# Fitting a minibinder to the surface of VapC

The target was the tRNA(fMet)-specific endonuclease VapC from the PVC group. Its binding site posed a mixed chemical problem: aromatic and aliphatic side chains, mostly on helices, lay among glutamines and charged residues. A binder covering such a surface must bury the hydrophobic parts while leaving the polar groups either a partner or access to water. All structures and binding outcomes here came from computation, and none was measured.

Target sequence: MQVMIDTNVLARFADQDSVQHGEAVDSLRQLQAAGHLPVFNPQIKREFLDVAERPKGTGPGRNGLGLSNQQTCELIAQFQDVFGYLADVPAVDEQFDRLHGKYGGGKSVHDLNIVASMLAHGVTSLLTFNDKHFRHLEAEGISVQTPQQYVAADQQTESGD

Starting minibinder, 63 residues: MSEVERAFEEVAEAFPGNKRQAIIFARILFQLEAFRIKNPEDAEKFRAEIDRVAKKAEKEAER

Here is the predicted structure of the unmutated complex.
């Protein structure tokens, strides 16, 4: 199964100093061990590139990874080589227009496009630290989990295997 | 046998049913370690070792 990986998960995965780094690593490791494929789309790629090159530290505007452009290019190439890449297709824009008409815009417009990309590609699972931003979109037939929720659920013994 | 090779083997054992995925995952984690090395020559040596070990592991996993 393909699992859409939100930008914040990729960012915590790439940030060894984050208190959420371990959860991001563990959830991605367990997805792959279960035979699932982490995937991302052009929007998430662009959002990651922006975060990666921001300064690292405390204070306004210092919420990035502090990577050089060369380091960022190397890392995103590895992500695209290791994970699945779901290119934009016309169906993404069709789904986005439908979702925007149903749910409206405001500050959640970019979240609608993540879900639009999922629906256009037949992806029903989203991994994100911002699960609350997507709860109302589960009505569209997607399942939303945080890395911590995924790890906890996977620790349950699978009955019926 | 280098520390990188040992670490790759440890990661591969954690994913016994999908060695190719384990190798790829480990490669990314080591690349993040390489980004923290300040001396450019040391960083390049470490990066070259990662590449060598990953390619060796990928070749073995494709049999």
């Amino acid at each position: 199964m393909q699992v859409m990986i939100d930008t914040n998960v990729l960012a915590r995965f790439a940030d060894q100093d984050s208190v959420q780094h371990g959860e991001a690593v563990d959830s991605l490791r367990q997805l792959q061990a279960a035979g699932h494929l982490p995937v991302f789309n052009p929007q998430i790629k662009r959002e990651f590139l922006d975060v990666a090159e921001r300064p690292k530290g405390t204070g306004p505007g210092r919420n990035g990874l502090g990577l050089s452009n060369q380091q960022t290019c190397e890392l995103i190439a590895q992500f695209q080589d290791v994970f699945g890449y779901l290119a934009d297709v016309p169906a993404v824009d069709e789904q986005f227009d439908r979702l925007h008409g149903k749910y409206g815009g405001g500050k959640s417009v970019h979240d609608l496009n993540i879900v639009a990309s999922m629906l256009a590609h037949g992806v029903t699972s989203l991994l994100t630290f911002n699960d609350k931003h997507f709860r109302h979109l589960e009505a569209e037939g997607i399942s939303v989990q945080t890395p911590q929720q995924y790890v906890a659920a996977d620790q349950q013994t699978e009955s019926g295997d | 046998m280098s520390e990188v090779e040992r670490a790759f083997e440890e990661v591969a054992e954690a994913f016994p049913g999908n060695k190719r995925q384990a190798i790829i995952f480990a490669r990314i984690l080591f690349q993040l370690e390489a980004f923290r090395i300040k001396n450019p020559e040391d960083a390049e040596k470490f990066r070259a070792e990662i590449d060598r070990v990953a390619k060796k592991a990928e070749k073995e996993a494709e049999r």

The binder initially worked mainly through its second helix, where Ile24, Phe25, Ile28, Leu29, Leu32 and Phe35 formed a hydrophobic face and Gln31, Glu33 and Arg36 made polar contacts. Each candidate was built from the best design so far, called the baseline, and compared with it.

## 1. R27L

The edit R27L left computed binding about level and was not kept. Binder Arg27, on the second helix, had only grazed target Gln78, and leucine did the same. Nearby contacts shifted a little, but this position seemed peripheral.

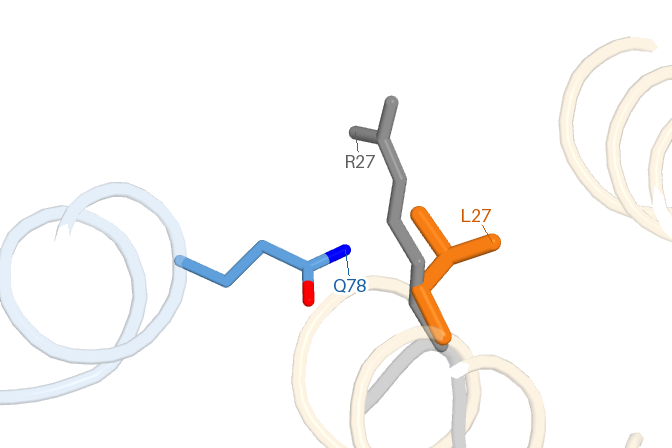
R27L beside target Gln78, with the old side chain gray, the new one orange and target residues blue. Each close-up shows one of several predicted models, with close polar atoms joined by dashes; the text follows the consensus of the predictions, so the two can differ.

## 2. N18H, F25Y and L29G

Together, N18H, F25Y and L29G made little difference to predicted affinity, and the baseline stayed. The binder did adopt a different pose. Its Phe25 had rested against target Phe13, Val25, Leu28 and Arg29, whereas Tyr25 met Gln71 and Leu75 and hydrogen-bonded to Glu74. Binder Gly29 lacked leucine's contacts with target Phe13 and Val25, and His18, in the loop before the second helix, found no lasting partner.

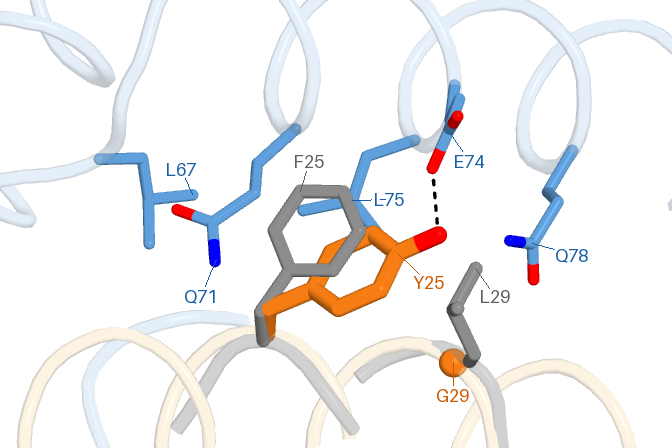
F25Y and L29G near target Gln71, Glu74 and Leu75, with the old binder laid onto the new pose.

## 3. F35E

With F35E, computed binding went down, so the edit was dropped. Binder Phe35 had covered target Leu67, Gln71 and Leu75, and the candidate could not be placed reliably. A carboxylate is costly to remove from water and was probably a poor match for two leucines.

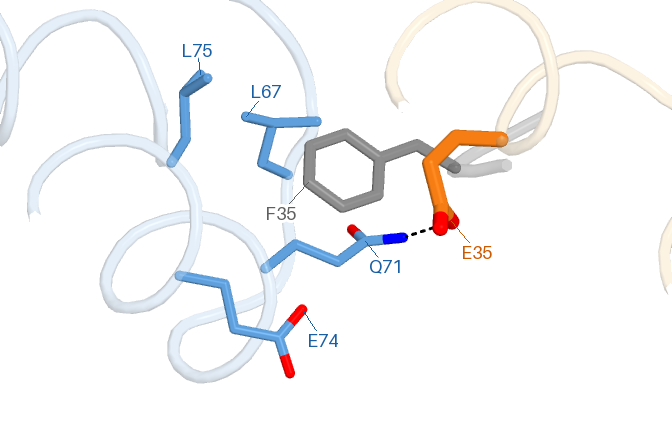
F35E with target Leu67, Gln71, Glu74 and Leu75.

## 4. F15Y and F25K

Pairing F15Y with F25K left expected affinity essentially unchanged, and neither was retained. In a different pose, binder Lys25 formed a salt bridge with target Glu74, while Tyr15 in the loop lost phenylalanine's contacts with target Arg29 and Ala33. The tie therefore did not show that lysine suited the original hydrophobic patch.

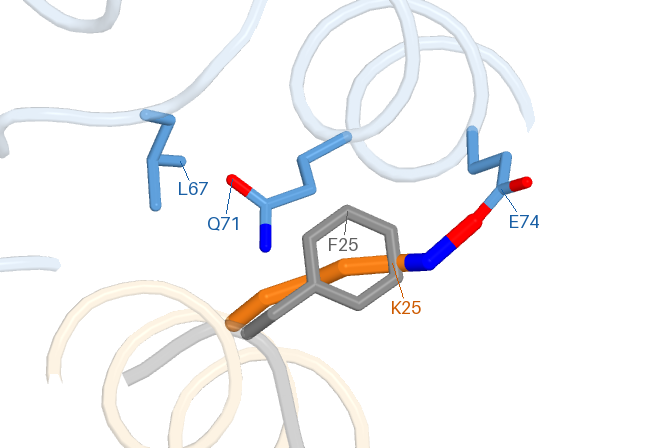
F25K near target Gln71 and Glu74, with the old binder laid onto the new pose.

## 5. I24Y, I28W and L32F

The combination of I24Y, I28W and L32F was expected to reduce affinity and was set aside. Binder Ile24 had touched target Val82, Ile28 had nestled among target Phe13, Gln78, Phe79 and Val82, and Leu32 had met target Ala14, Gln16 and Leu75. No dependable pose emerged. Three larger rings may have crowded this face, though none could be blamed individually.

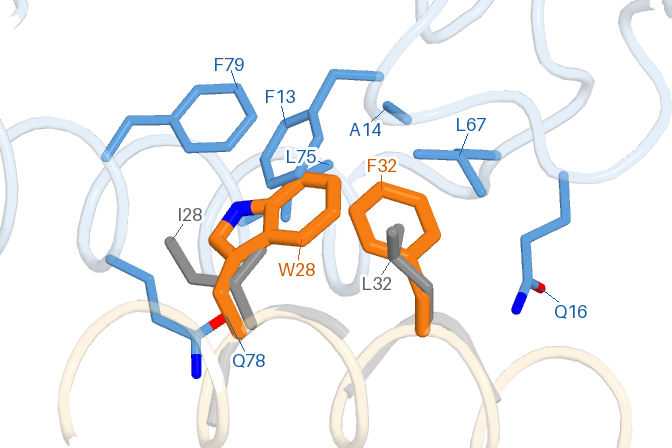
I28W and L32F laid onto the earlier pose, near target Phe13, Leu75 and Phe79.

## 6. Q21L and E33L

Computed binding went down when Q21L and E33L were combined, and both were discarded. On the second helix, Gln21 had brushed target Gln32 and Val82, and Glu33 had hydrogen-bonded to target Gln16. Leucine's side chain cannot make that bond, which may have mattered, but the candidate's placement was uncertain.

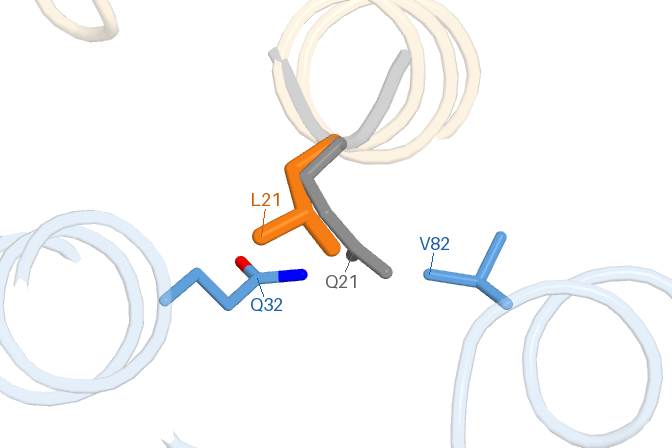
Q21L laid onto the earlier pose, beside target Gln32 and Val82.

## 7. Q21Y, F25H and F35L

The candidate carrying Q21Y, F25H and F35L had lower predicted affinity and was not adopted. It had no well-defined pose. Two well-packed binder phenylalanines had given way to a more polar ring and a smaller aliphatic group. Weaker hydrophobic burial was a plausible cause, although Tyr21 could also have contributed.

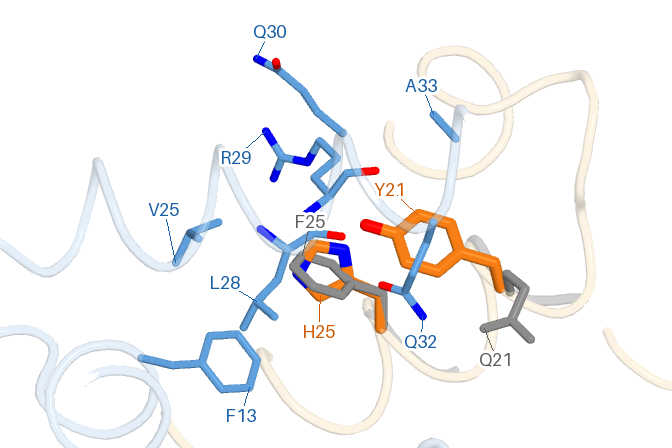
F25H and Q21Y laid onto the earlier pose, near target Phe13, Leu28, Arg29 and Gln32.

## 8. F25Y

On its own, F25Y was expected to enhance affinity, and it entered the baseline. Binder Tyr25 kept contact with target Phe13 and Leu28 but exchanged Val25 and Arg29 for Gln32, Val82 and Phe83. The binder's loop also gained backbone hydrogen bonds from Phe15, Pro16 and Asn18 to target Gln32, though a few packing contacts disappeared elsewhere.

Tyrosine adds a polar tip to an aromatic ring, which may have suited the edge of this hydrophobic patch. The same edit had brought no gain in candidate 2, showing how accompanying edits can mask a benefit.

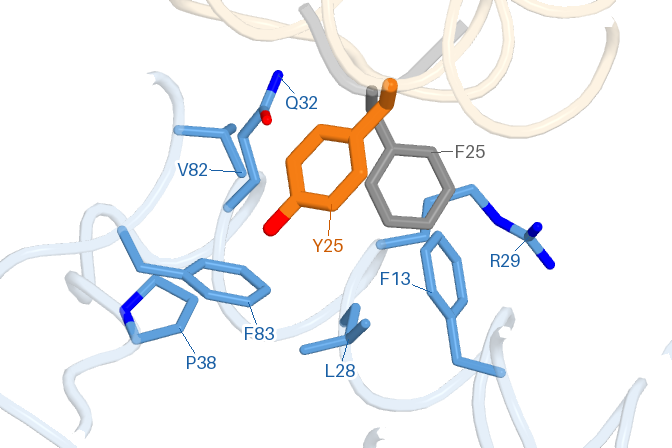
F25Y among target Phe13, Leu28, Gln32, Val82 and Phe83.

## 9. Q21R

Computed binding went up with Q21R, which was carried forward. Both glutamine and arginine at this binder position lay against target Val82, so the contacts did not explain the gain.

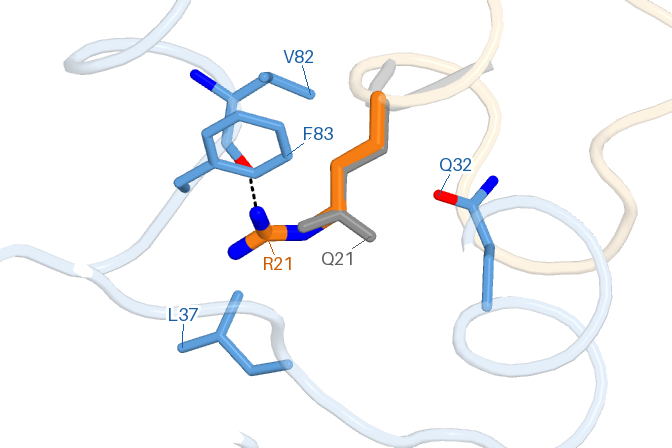
Q21R with target Gln32, Leu37, Val82 and Phe83.

## 10. N18I

The loop edit N18I was expected to reduce affinity sharply and was rejected. Binder Asn18 had made a backbone hydrogen bond to target Gln32, and the candidate could not be positioned with confidence. Isoleucine branches close to the backbone and disfavors some turns that asparagine allows, so it may have distorted the loop.

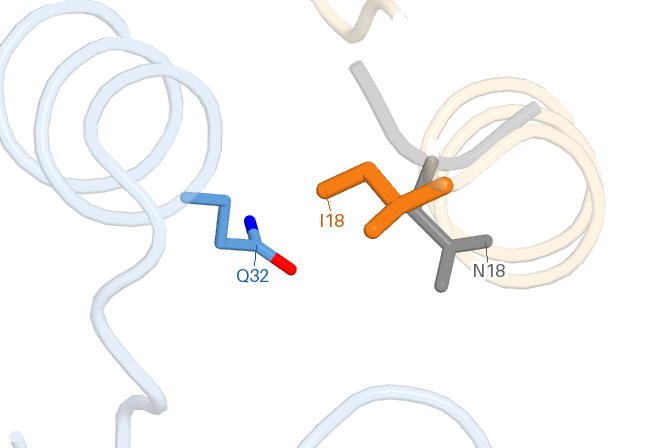
N18I beside target Gln32.

## 11. R20I

After R20I, computed binding went down steeply, so arginine stayed. In the baseline, Arg20 on the binder's second helix formed a salt bridge with target Asp81. Isoleucine made no persistent contact, and packing shifted elsewhere. Losing the charge pair was a likely contributor.

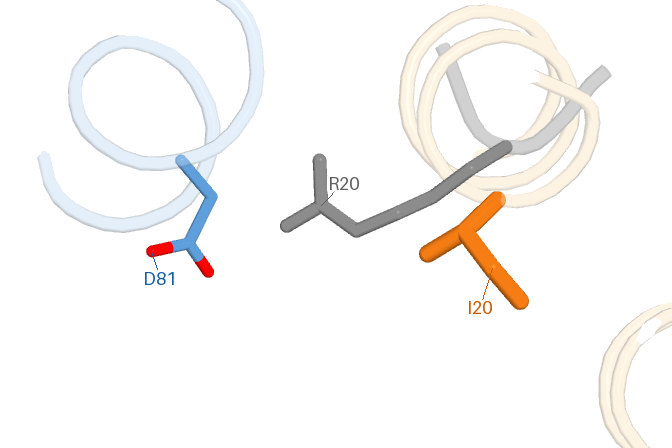
R20I beside target Asp81.

## 12. Y25L and R36K

Y25L with R36K lowered predicted affinity greatly, leaving the baseline in place. Binder Lys36 preserved the salt bridge to target Asp17. Binder Leu25 still touched target Phe13, Val82 and Phe83 but no longer reached Leu28 or Gln32. This pointed toward the missing ring, although the edits were not tested separately.

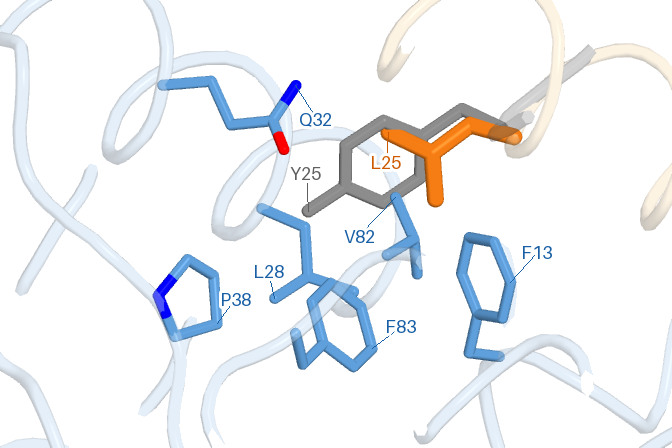
Y25L among target Phe13, Leu28, Gln32, Val82 and Phe83.

## 13. R21T and R36Y

Combining R21T and R36Y sent computed binding down, and neither was kept. Binder Thr21 contacted target Gln32 and Val82. Binder Tyr36 traded the salt bridge with target Asp17 for packing against Lys56 and Leu67 and a hydrogen bond to the Leu65 backbone. The links from binder Arg20 to target Asp81 and from binder Glu33 to target Gln16 also vanished. The new contacts apparently did not repay these polar losses.

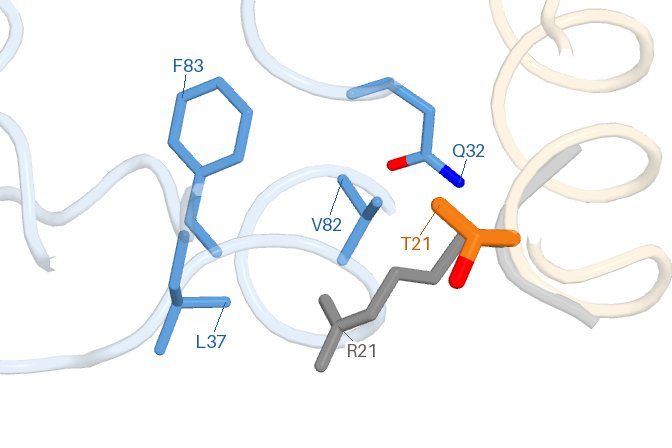
R21T with target Gln32, Leu37, Val82 and Phe83.

## 14. P16T and N18D

The loop edits P16T and N18D were expected to enhance affinity, and both joined the baseline. Each position kept its backbone hydrogen bond to target Gln32, while Thr16 lost proline's contact with target Ala33. These contacts offered no clear explanation. Aspartate, like asparagine and unlike isoleucine, is comfortable in tight turns, but its share of the gain was unknown.

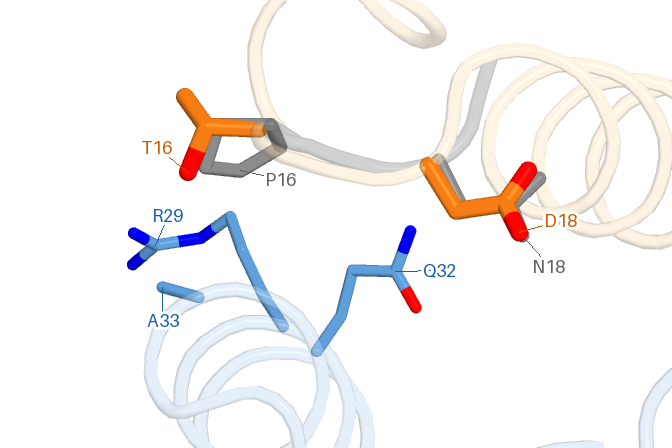
P16T and N18D near target Arg29, Gln32 and Ala33.

## 15. E9R, I24G and K56R

With E9R, I24G and K56R, computed binding went up, and all three were carried forward. Binder positions 9 and 56, on the first and third helices, had no stable target contact before or after. Binder Ile24 had leaned on target Asp81 and Val82, whereas glycine scarcely reached Val82. Meanwhile, binder Ile28 regained target Val82, and binder Gln31 regained target Gln78. Removing bulk may have let the helix settle closer, though the two arginines could also have helped.

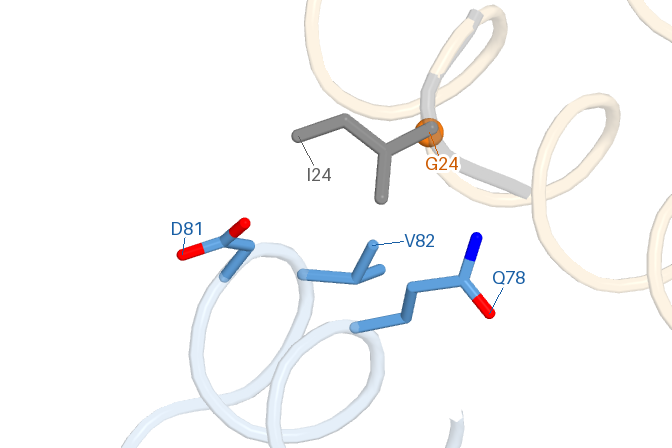
I24G with target Gln78, Asp81 and Val82.

## 16. Q31T and D51E

Predicted affinity held about steady with Q31T and D51E, so the baseline stood. Binder Thr31 hydrogen-bonded to target Gln78, replacing glutamine's bond to Glu74, and Glu51 on the third helix stayed clear of the target. Binder Arg47 gained a salt bridge with target Glu74, perhaps compensating for the lost bond.

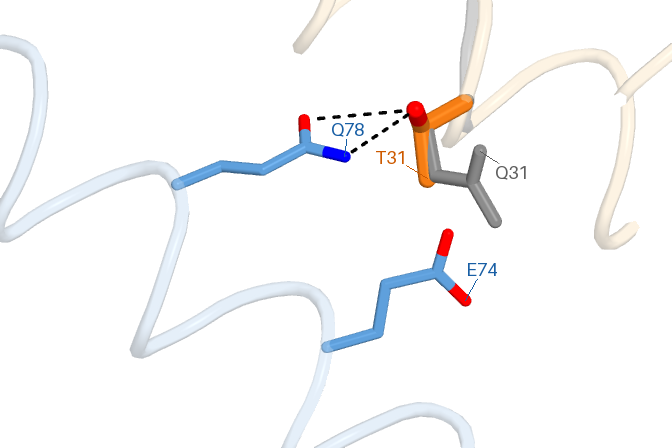
Q31T beside target Glu74 and Gln78.

## The resulting design

Candidate 15 was the best overall, with computed binding far above that of the start and a confidently predicted interface. It carried E9R, P16T, N18D, Q21R, I24G, F25Y and K56R.

Final sequence: MSEVERAFREVAEAFTGDKRRAIGYARILFQLEAFRIKNPEDAEKFRAEIDRVAKRAEKEAER

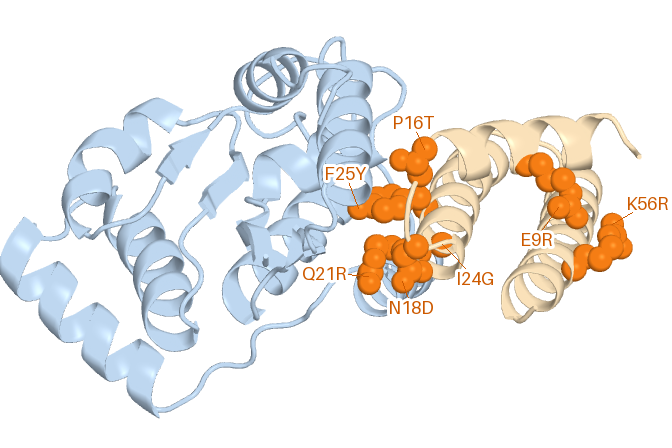
The final complex, with the target pale blue, the binder pale orange and side chains that differ from the start as orange spheres.

## What this target wanted

The predictions favored a hydrophobic helical face with an aromatic residue near each end: binder Tyr25 against target Phe13, Leu28, Val82 and Phe83, and binder Phe35 against target Leu67 and Leu75. The binder's aliphatic Ile28, Leu29 and Leu32 filled the stretch between, while position 24 needed no bulk.

Around that core, they favored arginine at binder positions 20 and 21, and small polar residues at 16 and 18, in a loop whose backbone bonded to target Gln32. The best design also paired binder Gln31, Glu33 and Arg36 with target Glu74, Gln16 and Asp17, respectively.

The clearest things to avoid were glutamate at binder position 35 and isoleucine at 18 or 20. Combined edits also argued, less directly, against leucine at 25, several larger rings across 24, 28 and 32, and giving up the charged residues at 33 and 36.